Client: The target is the DUF1934 domain-containing protein from an Oscillospiraceae bacterium.
Target sequence: MMKDVIIKIKGTQGIDGEQDEIELTTDGRFGKRGDSYYMTYDESAMLGMDSVKTSIYIKPDNSVILQRTGAVESRLVVESGKRSSCYYNTAQGELIIGIFGETVKTELGLNGGKIHMCYTVDSNLKLISRNTVDITVREV
Starting nanobody, numbered sequentially along the chain: QVQLQESGGGLVQAGGSLRLSCAASGSIFGLNPVTWYRQAPGKQREWVATMLNPNRMKYASSVEGRFTLSRDNAKNTVYLQMNSLKPEDTAVYYCNLAQGFFNYWGQGTQVTVSS

This is the structural model for those sequences.
Amino acid sequence: MMKDVIIKIKGTQGIDGEQDEIELTTDGRFGKRGDSYYMTYDESAMLGMDSVKTSIYIKPDNSVILQRTGAVESRLVVESGKRSSCYYNTAQGELIIGIFGETVKTELGLNGGKIHMCYTVDSNLKLISRNTVDITVREV
Amino acid sequence: QVQLQESGGGLVQAGGSLRLSCAASGSIFGLNPVTWYRQAPGKQREWVATMLNPNRMKYASSVEGRFTLSRDNAKNTVYLQMNSLKPEDTAVYYCNLAQGFFNYWGQGTQVTVSS
Repeated sequence: MMKDVIIKIKGTQGIDGEQDEIELTTDGRFGKRGDSYYMTYDESAMLGMDSVKTSIYIKPDNSVILQRTGAVESRLVVESGKRSSCYYNTAQGELIIGIFGETVKTELGLNGGKIHMCYTVDSNLKLISRNTVDITVREV
Repeated sequence: QVQLQESGGGLVQAGGSLRLSCAASGSIFGLNPVTWYRQAPGKQREWVATMLNPNRMKYASSVEGRFTLSRDNAKNTVYLQMNSLKPEDTAVYYCNLAQGFFNYWGQGTQVTVSS
């Protein structure tokens, strides 16, 4: 049920009054699993010889999960209207990273579509960044 | 904008040591994965080591036991301690900081290991 697609990701990240932008266009796979949509792509060409596989899951409650596996392992969860957090003890004290989903809009079907997200990142409830991410998925 | 700056490269004889630094500007450092890659002339960039978080590190088999990651959160810096260096370790070393959909790269620092 997975289809070959072109995935385009365009984002902005605002930190301390300055803005960074990204743009990625890559081949990938896209499908529906139950009530969730999901896509995968490899980042190997960008990251050298070792493979990093990226997966993006879009749940029916408008939660979006970005997960990397391989040489880099990470997980970002953006929940519309909610703050999710990760907690770590470090030698310098407690560190709590929070992700708050300000807006998540999806327009997806079996052949692809669009995702728009705005979310903030904080450290111990102090704002670090405000981010926008737009994803377009189209059939090859 | 987030800026990454690698430093600590140089010329060293085989068996020697160097400590590379990856310093991040701005407030993004936190718990985001920081990864070291290296690229020798005429070769593809290869993975060296990743600090996934303060408690989890991964190393390529070619460097495990010789290279060690550490961090200083107050300075927004990740260190790569490179011991028992070999001529095969000669490369430009790059750090990458990944935060969600965003990746940041430094300009690289040259490491040259003479026999």
All structures here are models, and each outcome is a predicted shift in binding rather than a measured one. The first design carries L31I in CDR1 and F101D in CDR3. How does it do?

Consultant: It is predicted to be strongly deleterious, so the starting nanobody remains the current lead. There, the binder's L31 lies against the target's Y88, L95 and I97, while F101 fills a greasy pocket formed by I9, I56, L66, L76, M117, V133 and I135. The variant has no reliable modelled pose, so its new contacts can't be read. A likely reason is that aspartate brings a charge to a pocket suited to an oily ring, though the design doesn't separate the two mutations.

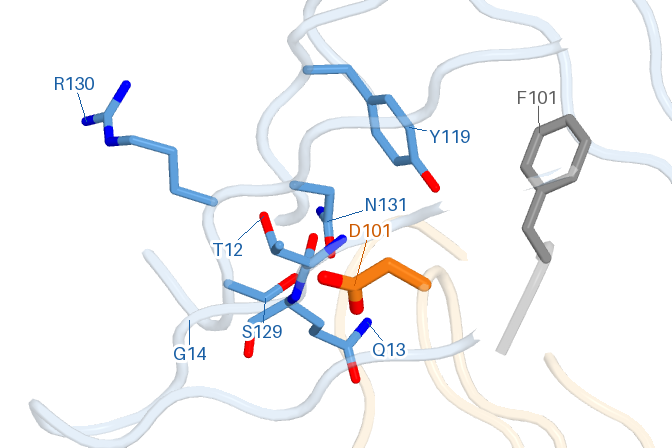
Close-up of F101D laid onto the earlier design's pose, with the old side chain gray, the new one orange and target residues including T12, Q13, Y119 and N131 blue. Each close-up shows one of several predicted models, with close polar atoms joined by dashes; the text goes by what most predictions agree on, which may be fewer bonds.

Client: Next is a single mutation in CDR1, P33L. Better or worse than the current lead?

Consultant: Worse: predicted binding is plainly reduced, and the lead stays as it was. P33 only grazes the target's V72, E73 and S74. L33 settles against S74, and nearby the binder's Y37 reaches M49 and P54 reaches Y88. In exchange, L31 loses L95, and T50 loses its hydrogen bond to the backbone of A71. Perhaps the bulkier leucine disturbs its neighbours more than its own contact repays.

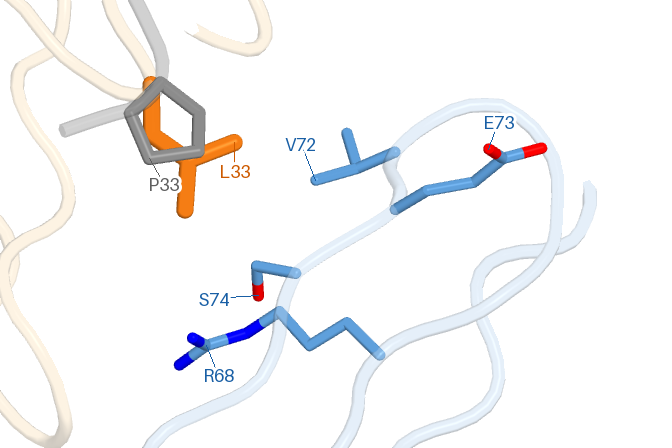
Close-up of P33L, with the target's R68, V72, E73 and S74.

Client: The following design pairs S27Y in CDR1 with T50L in CDR2. What does the model say?

Consultant: It scores far below the current lead, which is kept. In the lead, the binder's S27 is only loosely near the target's I15, D16 and I128, whereas the T50 side chain hydrogen-bonds to the backbone of A71. No trustworthy pose comes back for the pair. Leucine cannot make that hydrogen bond, which may contribute, but the larger tyrosine at 27 could be equally responsible.

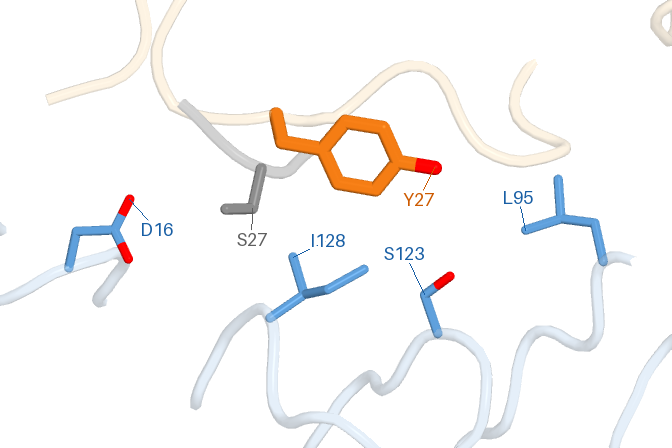
Close-up of S27Y laid onto the earlier design's pose, with the target's D16, L95, S123 and I128.

Client: Three mutations now: S27N and T35L in CDR1, with F102T in CDR3. Is this design more likely to bind?

Consultant: Much less likely, by the model, and the current lead is unchanged. The binder's F102 lies across the target's G11, T12, Q13, I22, N131 and V133. S27 and T35 have only slight contact, T35 with V72. The variant's pose is too uncertain to interpret. Threonine is smaller than phenylalanine and has no ring, so lost packing at 102 is a plausible cause, not a proven one.

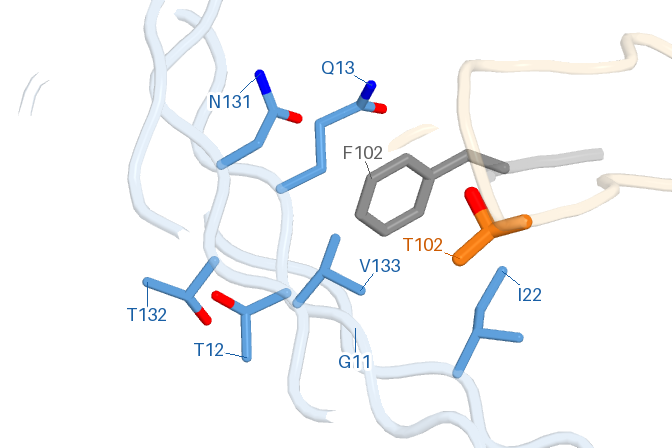
Close-up of F102T, with target residues including G11, Q13, I22, N131 and V133.

Client: What about S27I in CDR1 with F102Y and Y104S in CDR3?

Consultant: This one is strongly deleterious by prediction, so nothing is carried forward. The binder's Y104 hydrogen-bonds to the target's Q13 and D20 and rests against D20. Serine is far smaller and would probably give up much of that contact. F102Y keeps an aromatic ring but adds a polar hydroxyl at a well-packed spot. With no dependable pose, the blame can't be divided among the three mutations.

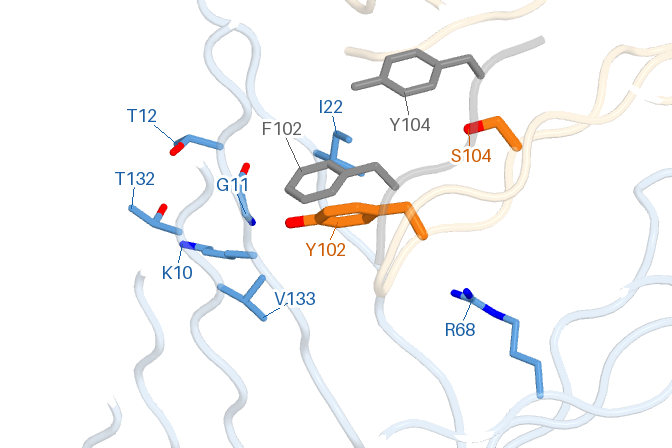
Close-up of F102Y and Y104S, with target residues including K10, G11, I22, R68 and V133.

Client: L31I returns, this time beside F102R. Where does that land?

Consultant: Far below the current lead, which stands. Both replaced residues make nonpolar contacts in the lead: L31 with the target's Y88, L95 and I97, and F102 with a patch that includes I22 and V133. The model can't place the variant with confidence. Arginine's charge seems a poor substitute for a phenylalanine ring there, but L31I is also present and this design doesn't isolate either.

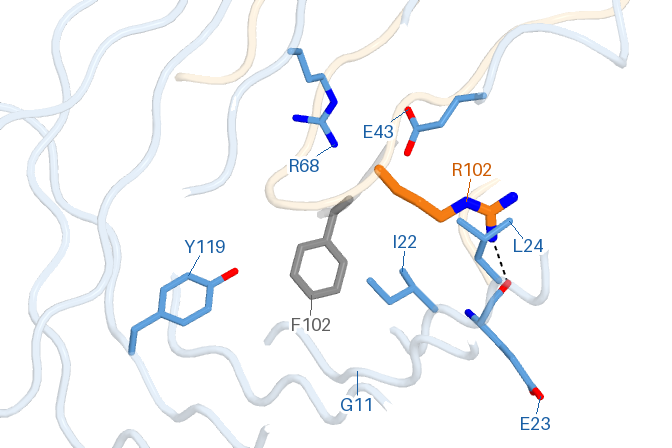
Close-up of F102R, with target residues including G11, I22, L24, E43 and R68.

Client: L31I once more, now with N55Q in CDR2. Your reading?

Consultant: Neutral: predicted binding is about the same, and the current lead stays. I31 keeps the target's Y88 and I97 but loses L95. Q55 gains a contact with Y88 and a hydrogen bond to the backbone of N89, where N55 had merely brushed N89. The binder's P54 drops T90. Gains and losses may simply cancel. It also seems unlikely that L31I alone caused the heavy losses in its two earlier designs.

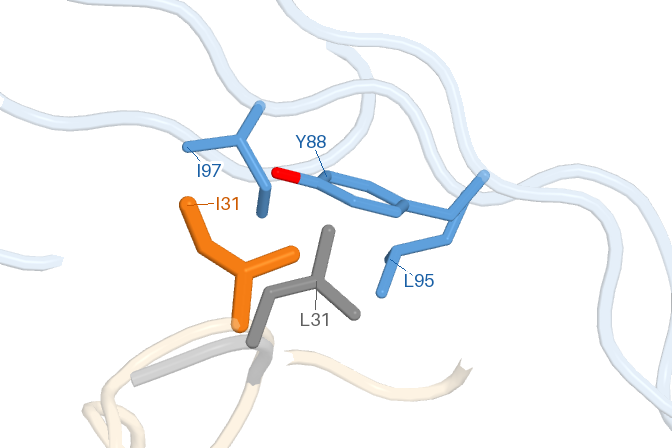
Close-up of L31I, with the target's Y88, L95 and I97.

Client: Now F102K, with nothing else altered. Does a lysine work in CDR3 here?

Consultant: Not by the score: this design is far inferior to the current lead, which is retained. Because the mutation is alone, the predicted loss belongs to position 102. F102 covers the target's G11, T12, Q13, I22, N131 and V133, and no firm pose emerges with K102. The probable reason is that a flexible, charged chain can't replace a flat, oily ring on this patch.

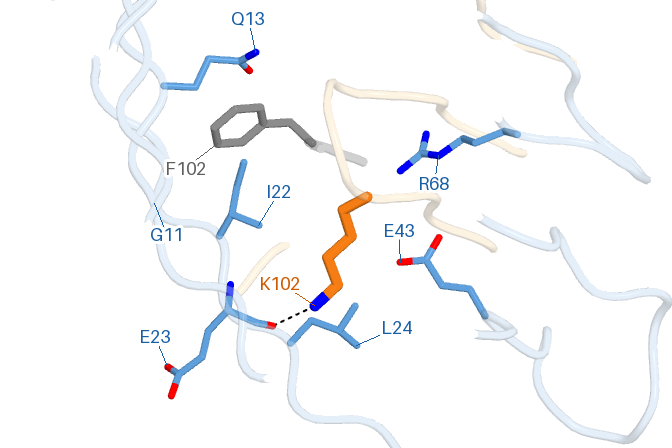
Close-up of F102K, with target residues including G11, Q13, I22, E23 and E43.

Client: The next design joins P54E in CDR2 to N103Y in CDR3. Up or down?

Consultant: Up: it is predicted to be beneficial, and both mutations enter the current lead. N103 hardly meets the target's E43 and R68. Y103 hydrogen-bonds to both and also lies against M49. E54 is only lightly in touch with N89, T90 and A91, where P54 had rested on T90. Some contacts go: I28 with I15, N53 with Y88, and F102 with N131. Tyrosine's larger, partly polar side chain may account for the gain, but P54E is not ruled out as a contributor.

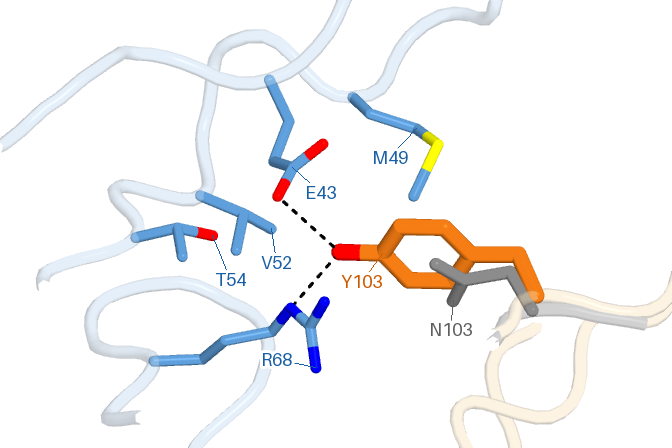
Close-up of N103Y, with the target's E43, M49, V52, T54 and R68.

Client: On top of that lead come N55D in CDR2, and A98L and Q99H in CDR3. What happens to the prediction?

Consultant: It improves again, and all three mutations join the current lead. A98 scarcely reaches the target's V72, while L98 sits against L47, R68 and V72. H99 contacts V121, hydrogen-bonds to S129, and makes a backbone hydrogen bond to Q13. D55 only skims N89. Elsewhere, the binder's V2 meets I15 and S27 hydrogen-bonds to D16, though Q1 loses a hydrogen bond to D20. The larger side chains at 98 and 99 probably help by filling space, but the three mutations can't be ranked.

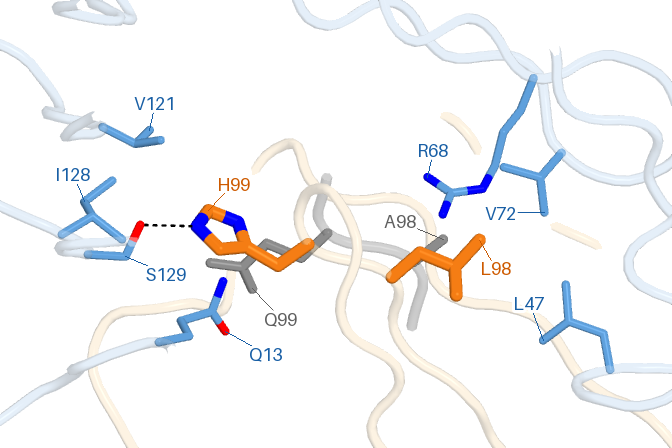
Close-up of Q99H and A98L, with target residues including Q13, L47, R68, V72, V121 and S129.

Client: Then a small change in CDR1, I28L. Does it matter?

Consultant: Hardly: it is predicted to be neutral, so the current lead keeps I28. Either side chain rests on the target's I15. The binder's V2 loses its contact with I15, and S27 loses its backbone hydrogen bond to D16, without a clear change in score. Isoleucine and leucine are similar in size and oiliness, which probably explains the tolerance.

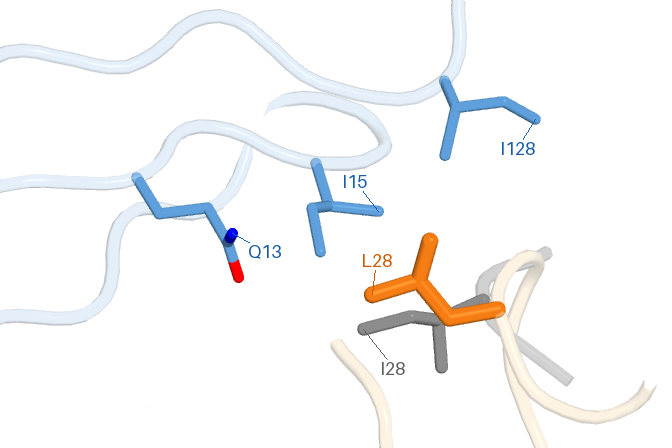
Close-up of I28L, with the target's Q13, I15 and I128.

Client: And E54D in CDR2, trading one acid for a shorter one?

Consultant: Predicted binding is essentially unchanged, and E54 stays in the current lead. E54 hydrogen-bonds to the backbone of the target's A91, whereas D54 rests against Y88. The neighbouring D55 takes over the hydrogen bond to A91 and also meets T90, while N53 gains Y88. Both residues are acids, and the loop appears able to share these contacts around.

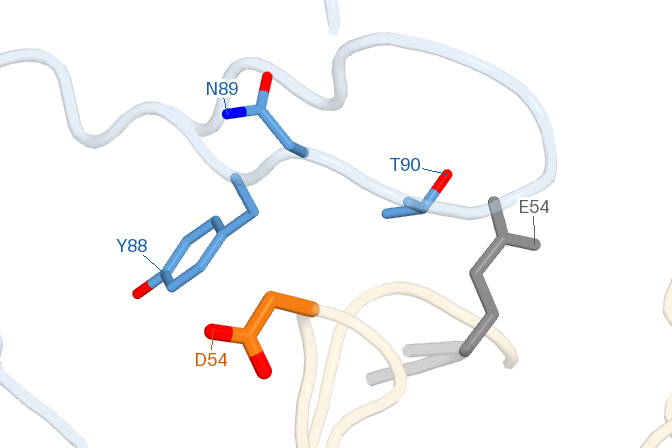
Close-up of E54D, the old binder laid onto the new pose, with the target's Y88, N89 and T90.

Client: Three at once: R56K in CDR2, with G100Q and F102Q in CDR3. How does that compare?

Consultant: Very poorly: it scores far below the current lead, which remains. In the lead, R56 forms a salt bridge with the target's E73, G100 makes a backbone hydrogen bond to R68, and F102 covers G11, T12, Q13, E21 and I22. None of the replacements can be placed reliably. R56K at least preserves the positive charge, while F102Q swaps an oily ring for a polar chain. That makes F102Q a reasonable suspect, but G100Q also puts a large side chain where there was none.

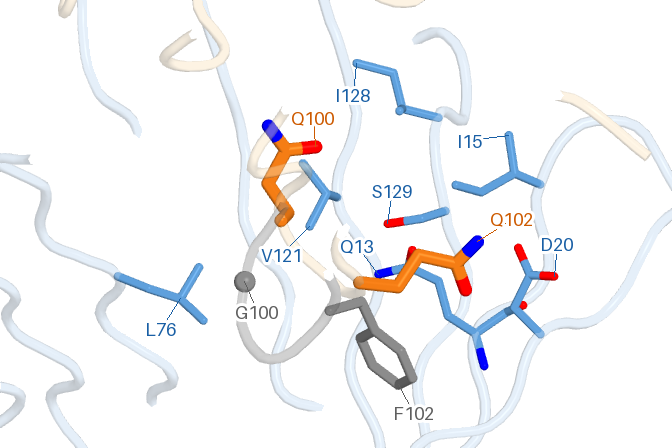
Close-up of F102Q and G100Q laid onto the earlier design's pose, with target residues including Q13, I15, D20, V121 and S129.

Client: A single mutation in CDR2, K58N. Is the lysine replaceable?

Consultant: Not by asparagine, it seems: this design is predicted to be deleterious, and K58 is kept in the current lead. K58 forms a salt bridge with the target's E73 and hydrogen-bonds to the backbone of G70. N58 only grazes G70, A71 and E73. The binder's N73 gains a hydrogen bond to Q92, but S27 loses its bonds to D16. Losing the positive charge opposite E73 is the likely reason.

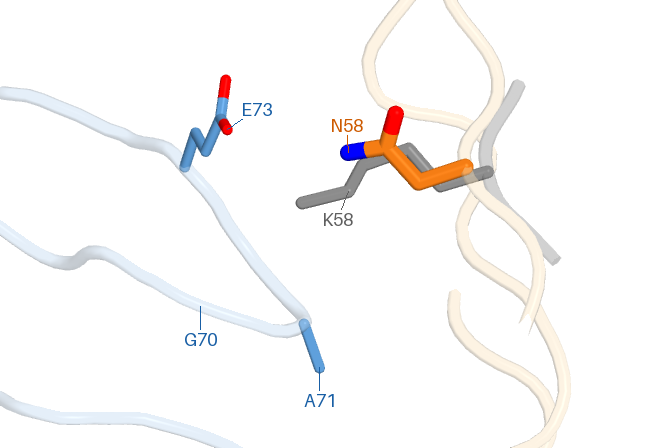
Close-up of K58N, with the target's G70, A71 and E73.

Client: Also in CDR2, L52D puts an acid in place of an oily side chain. What is the verdict?

Consultant: It is superior by the score, so D52 enters the current lead. The contacts don't fully explain why. L52 lies against the target's V72 and E73, D52 has no lasting contact, and the binder's R56 loses its salt bridge with E73. On the other side, N53 and E54 both reach Y88, and E54 hydrogen-bonds to the backbone of N89. Those neighbouring gains may outweigh the losses, but that is a tentative reading.

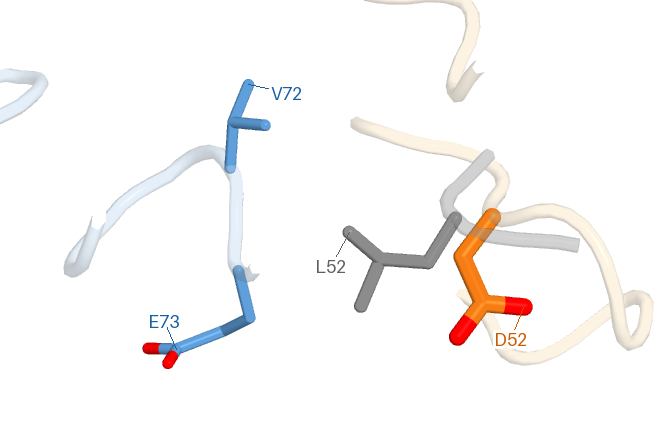
Close-up of L52D, with the target's V72 and E73.

Client: Now T50L in CDR2, with L98A and F102L in CDR3. Does the new lead tolerate these?

Consultant: No: the combination is strongly deleterious by prediction, and the current lead stands. The whole binder adopts a different pose. L50 loses the hydrogen bond to the backbone of the target's A71 and only skims T90. A98 gives up L47, R68 and V72 for a faint contact with Y88. L102 finds I9, I22 and L24, but not the patch F102 covered. Smaller or less suitable side chains at several sites probably add up, with no way to apportion the loss.

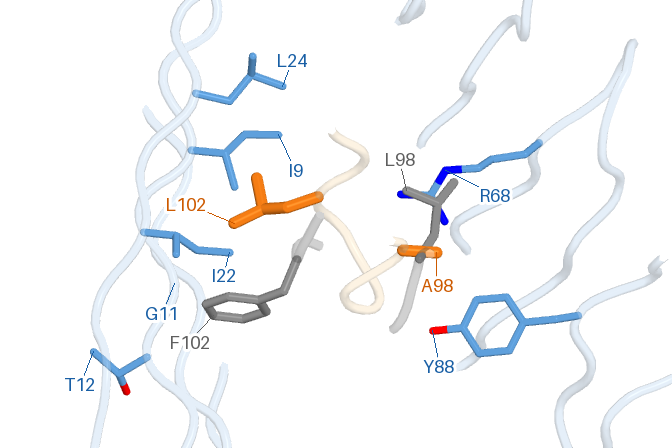
Close-up of F102L and L98A, with target residues including I9, G11, I22, L24 and Y88.

Client: The next design has L31Q in CDR1 and N96W and F102Y in CDR3. Do the aromatics help?

Consultant: Apparently not: predicted binding is greatly reduced, and the current lead is kept. Yet several contacts look good. W96 lies against the target's M46 and L47, and Y102 hydrogen-bonds to the backbone of E21. Q31 keeps L95 and I97 but loses S123 and I128. Among the framework residues, Y37 loses G48, Q44 loses M49, and R45 loses its hydrogen bond to the backbone of L47. These changes alone don't account for so large a drop, and the three mutations can't be separated.

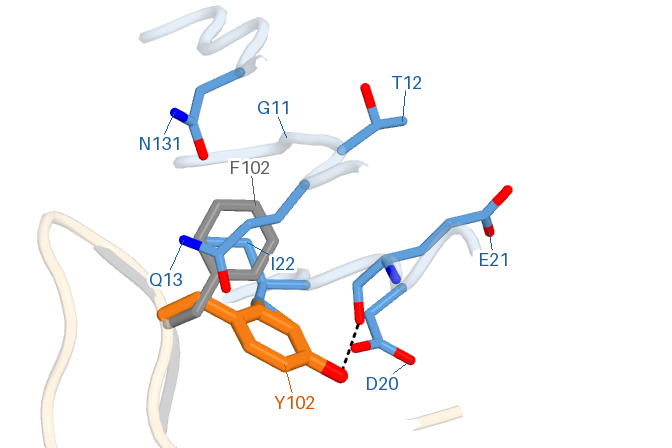
Close-up of F102Y, with target residues including G11, Q13, D20, E21 and I22.

Client: And F102I with Y103L, both in CDR3?

Consultant: This design is far less likely to bind, by the model, so neither mutation is adopted. I102 keeps only the target's I22 from the F102 patch. Y103 hydrogen-bonds to E43 and lies against M46 and L47, while L103 has no stable contact. The pose shifts, costing Y37 its contact with G48, L98 its contact with L47, and R45 its hydrogen bond to the backbone of L47. Losing two aromatic rings side by side is the likely cause, though their shares are unknown.

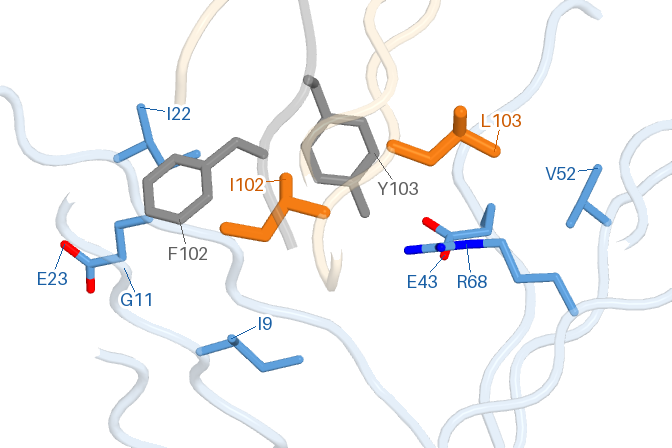
Close-up of F102I and Y103L, with target residues including I9, I22, E43, V52 and R68.

Client: Which design finishes as the overall best?

Consultant: The one that gained L52D. It carries L52D, P54E, N55D, A98L, Q99H and N103Y, scores far above the starting nanobody, and has a confidently modelled interface.
Final nanobody: QVQLQESGGGLVQAGGSLRLSCAASGSIFGLNPVTWYRQAPGKQREWVATMDNEDRMKYASSVEGRFTLSRDNAKNTVYLQMNSLKPEDTAVYYCNLLHGFFYYWGQGTQVTVSS

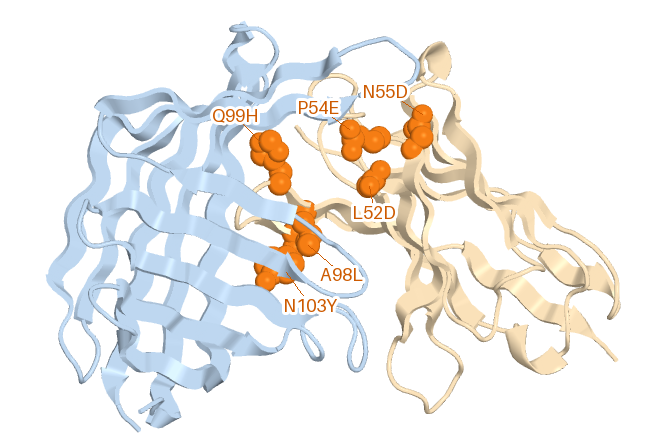
The whole final complex, target pale blue and binder pale orange, with the side chains that differ from the start shown as orange spheres.

Client: So what does this target want from a binder?

Consultant: The predictions favor a CDR3 rich in aromatic and oily side chains. Keep phenylalanine at 102, over the target's G11 to Q13 and I22. Lysine alone is heavily penalized there, and every design with T, Y, R, Q, L or I also fell far, though always in company. F101 suits the pocket around I9, L66 and V133, so avoid a charge there, on the evidence of one paired design. Tyrosine at 103, near E43, and leucine and histidine at 98 and 99 came in with winning combinations, so their individual credit is open. Y104, beside Q13 and D20, is worth keeping, though serine was tried only in a group.

In CDR2, keep a positive charge at 58 to face E73. T50, which bonds to A71's backbone, looks worth preserving, since both designs with leucine there did badly, again alongside other mutations. Aspartate at 52 is favored on its own, for reasons the contacts leave unclear. Position 54 accepts either acid.

In CDR1, keep P33 rather than leucine. Position 28 takes isoleucine or leucine equally well, and 31 probably does too. Above all, avoid charged or polar replacements on the oily CDR3 patch, and don't assume that extra contacts mean stronger predicted binding.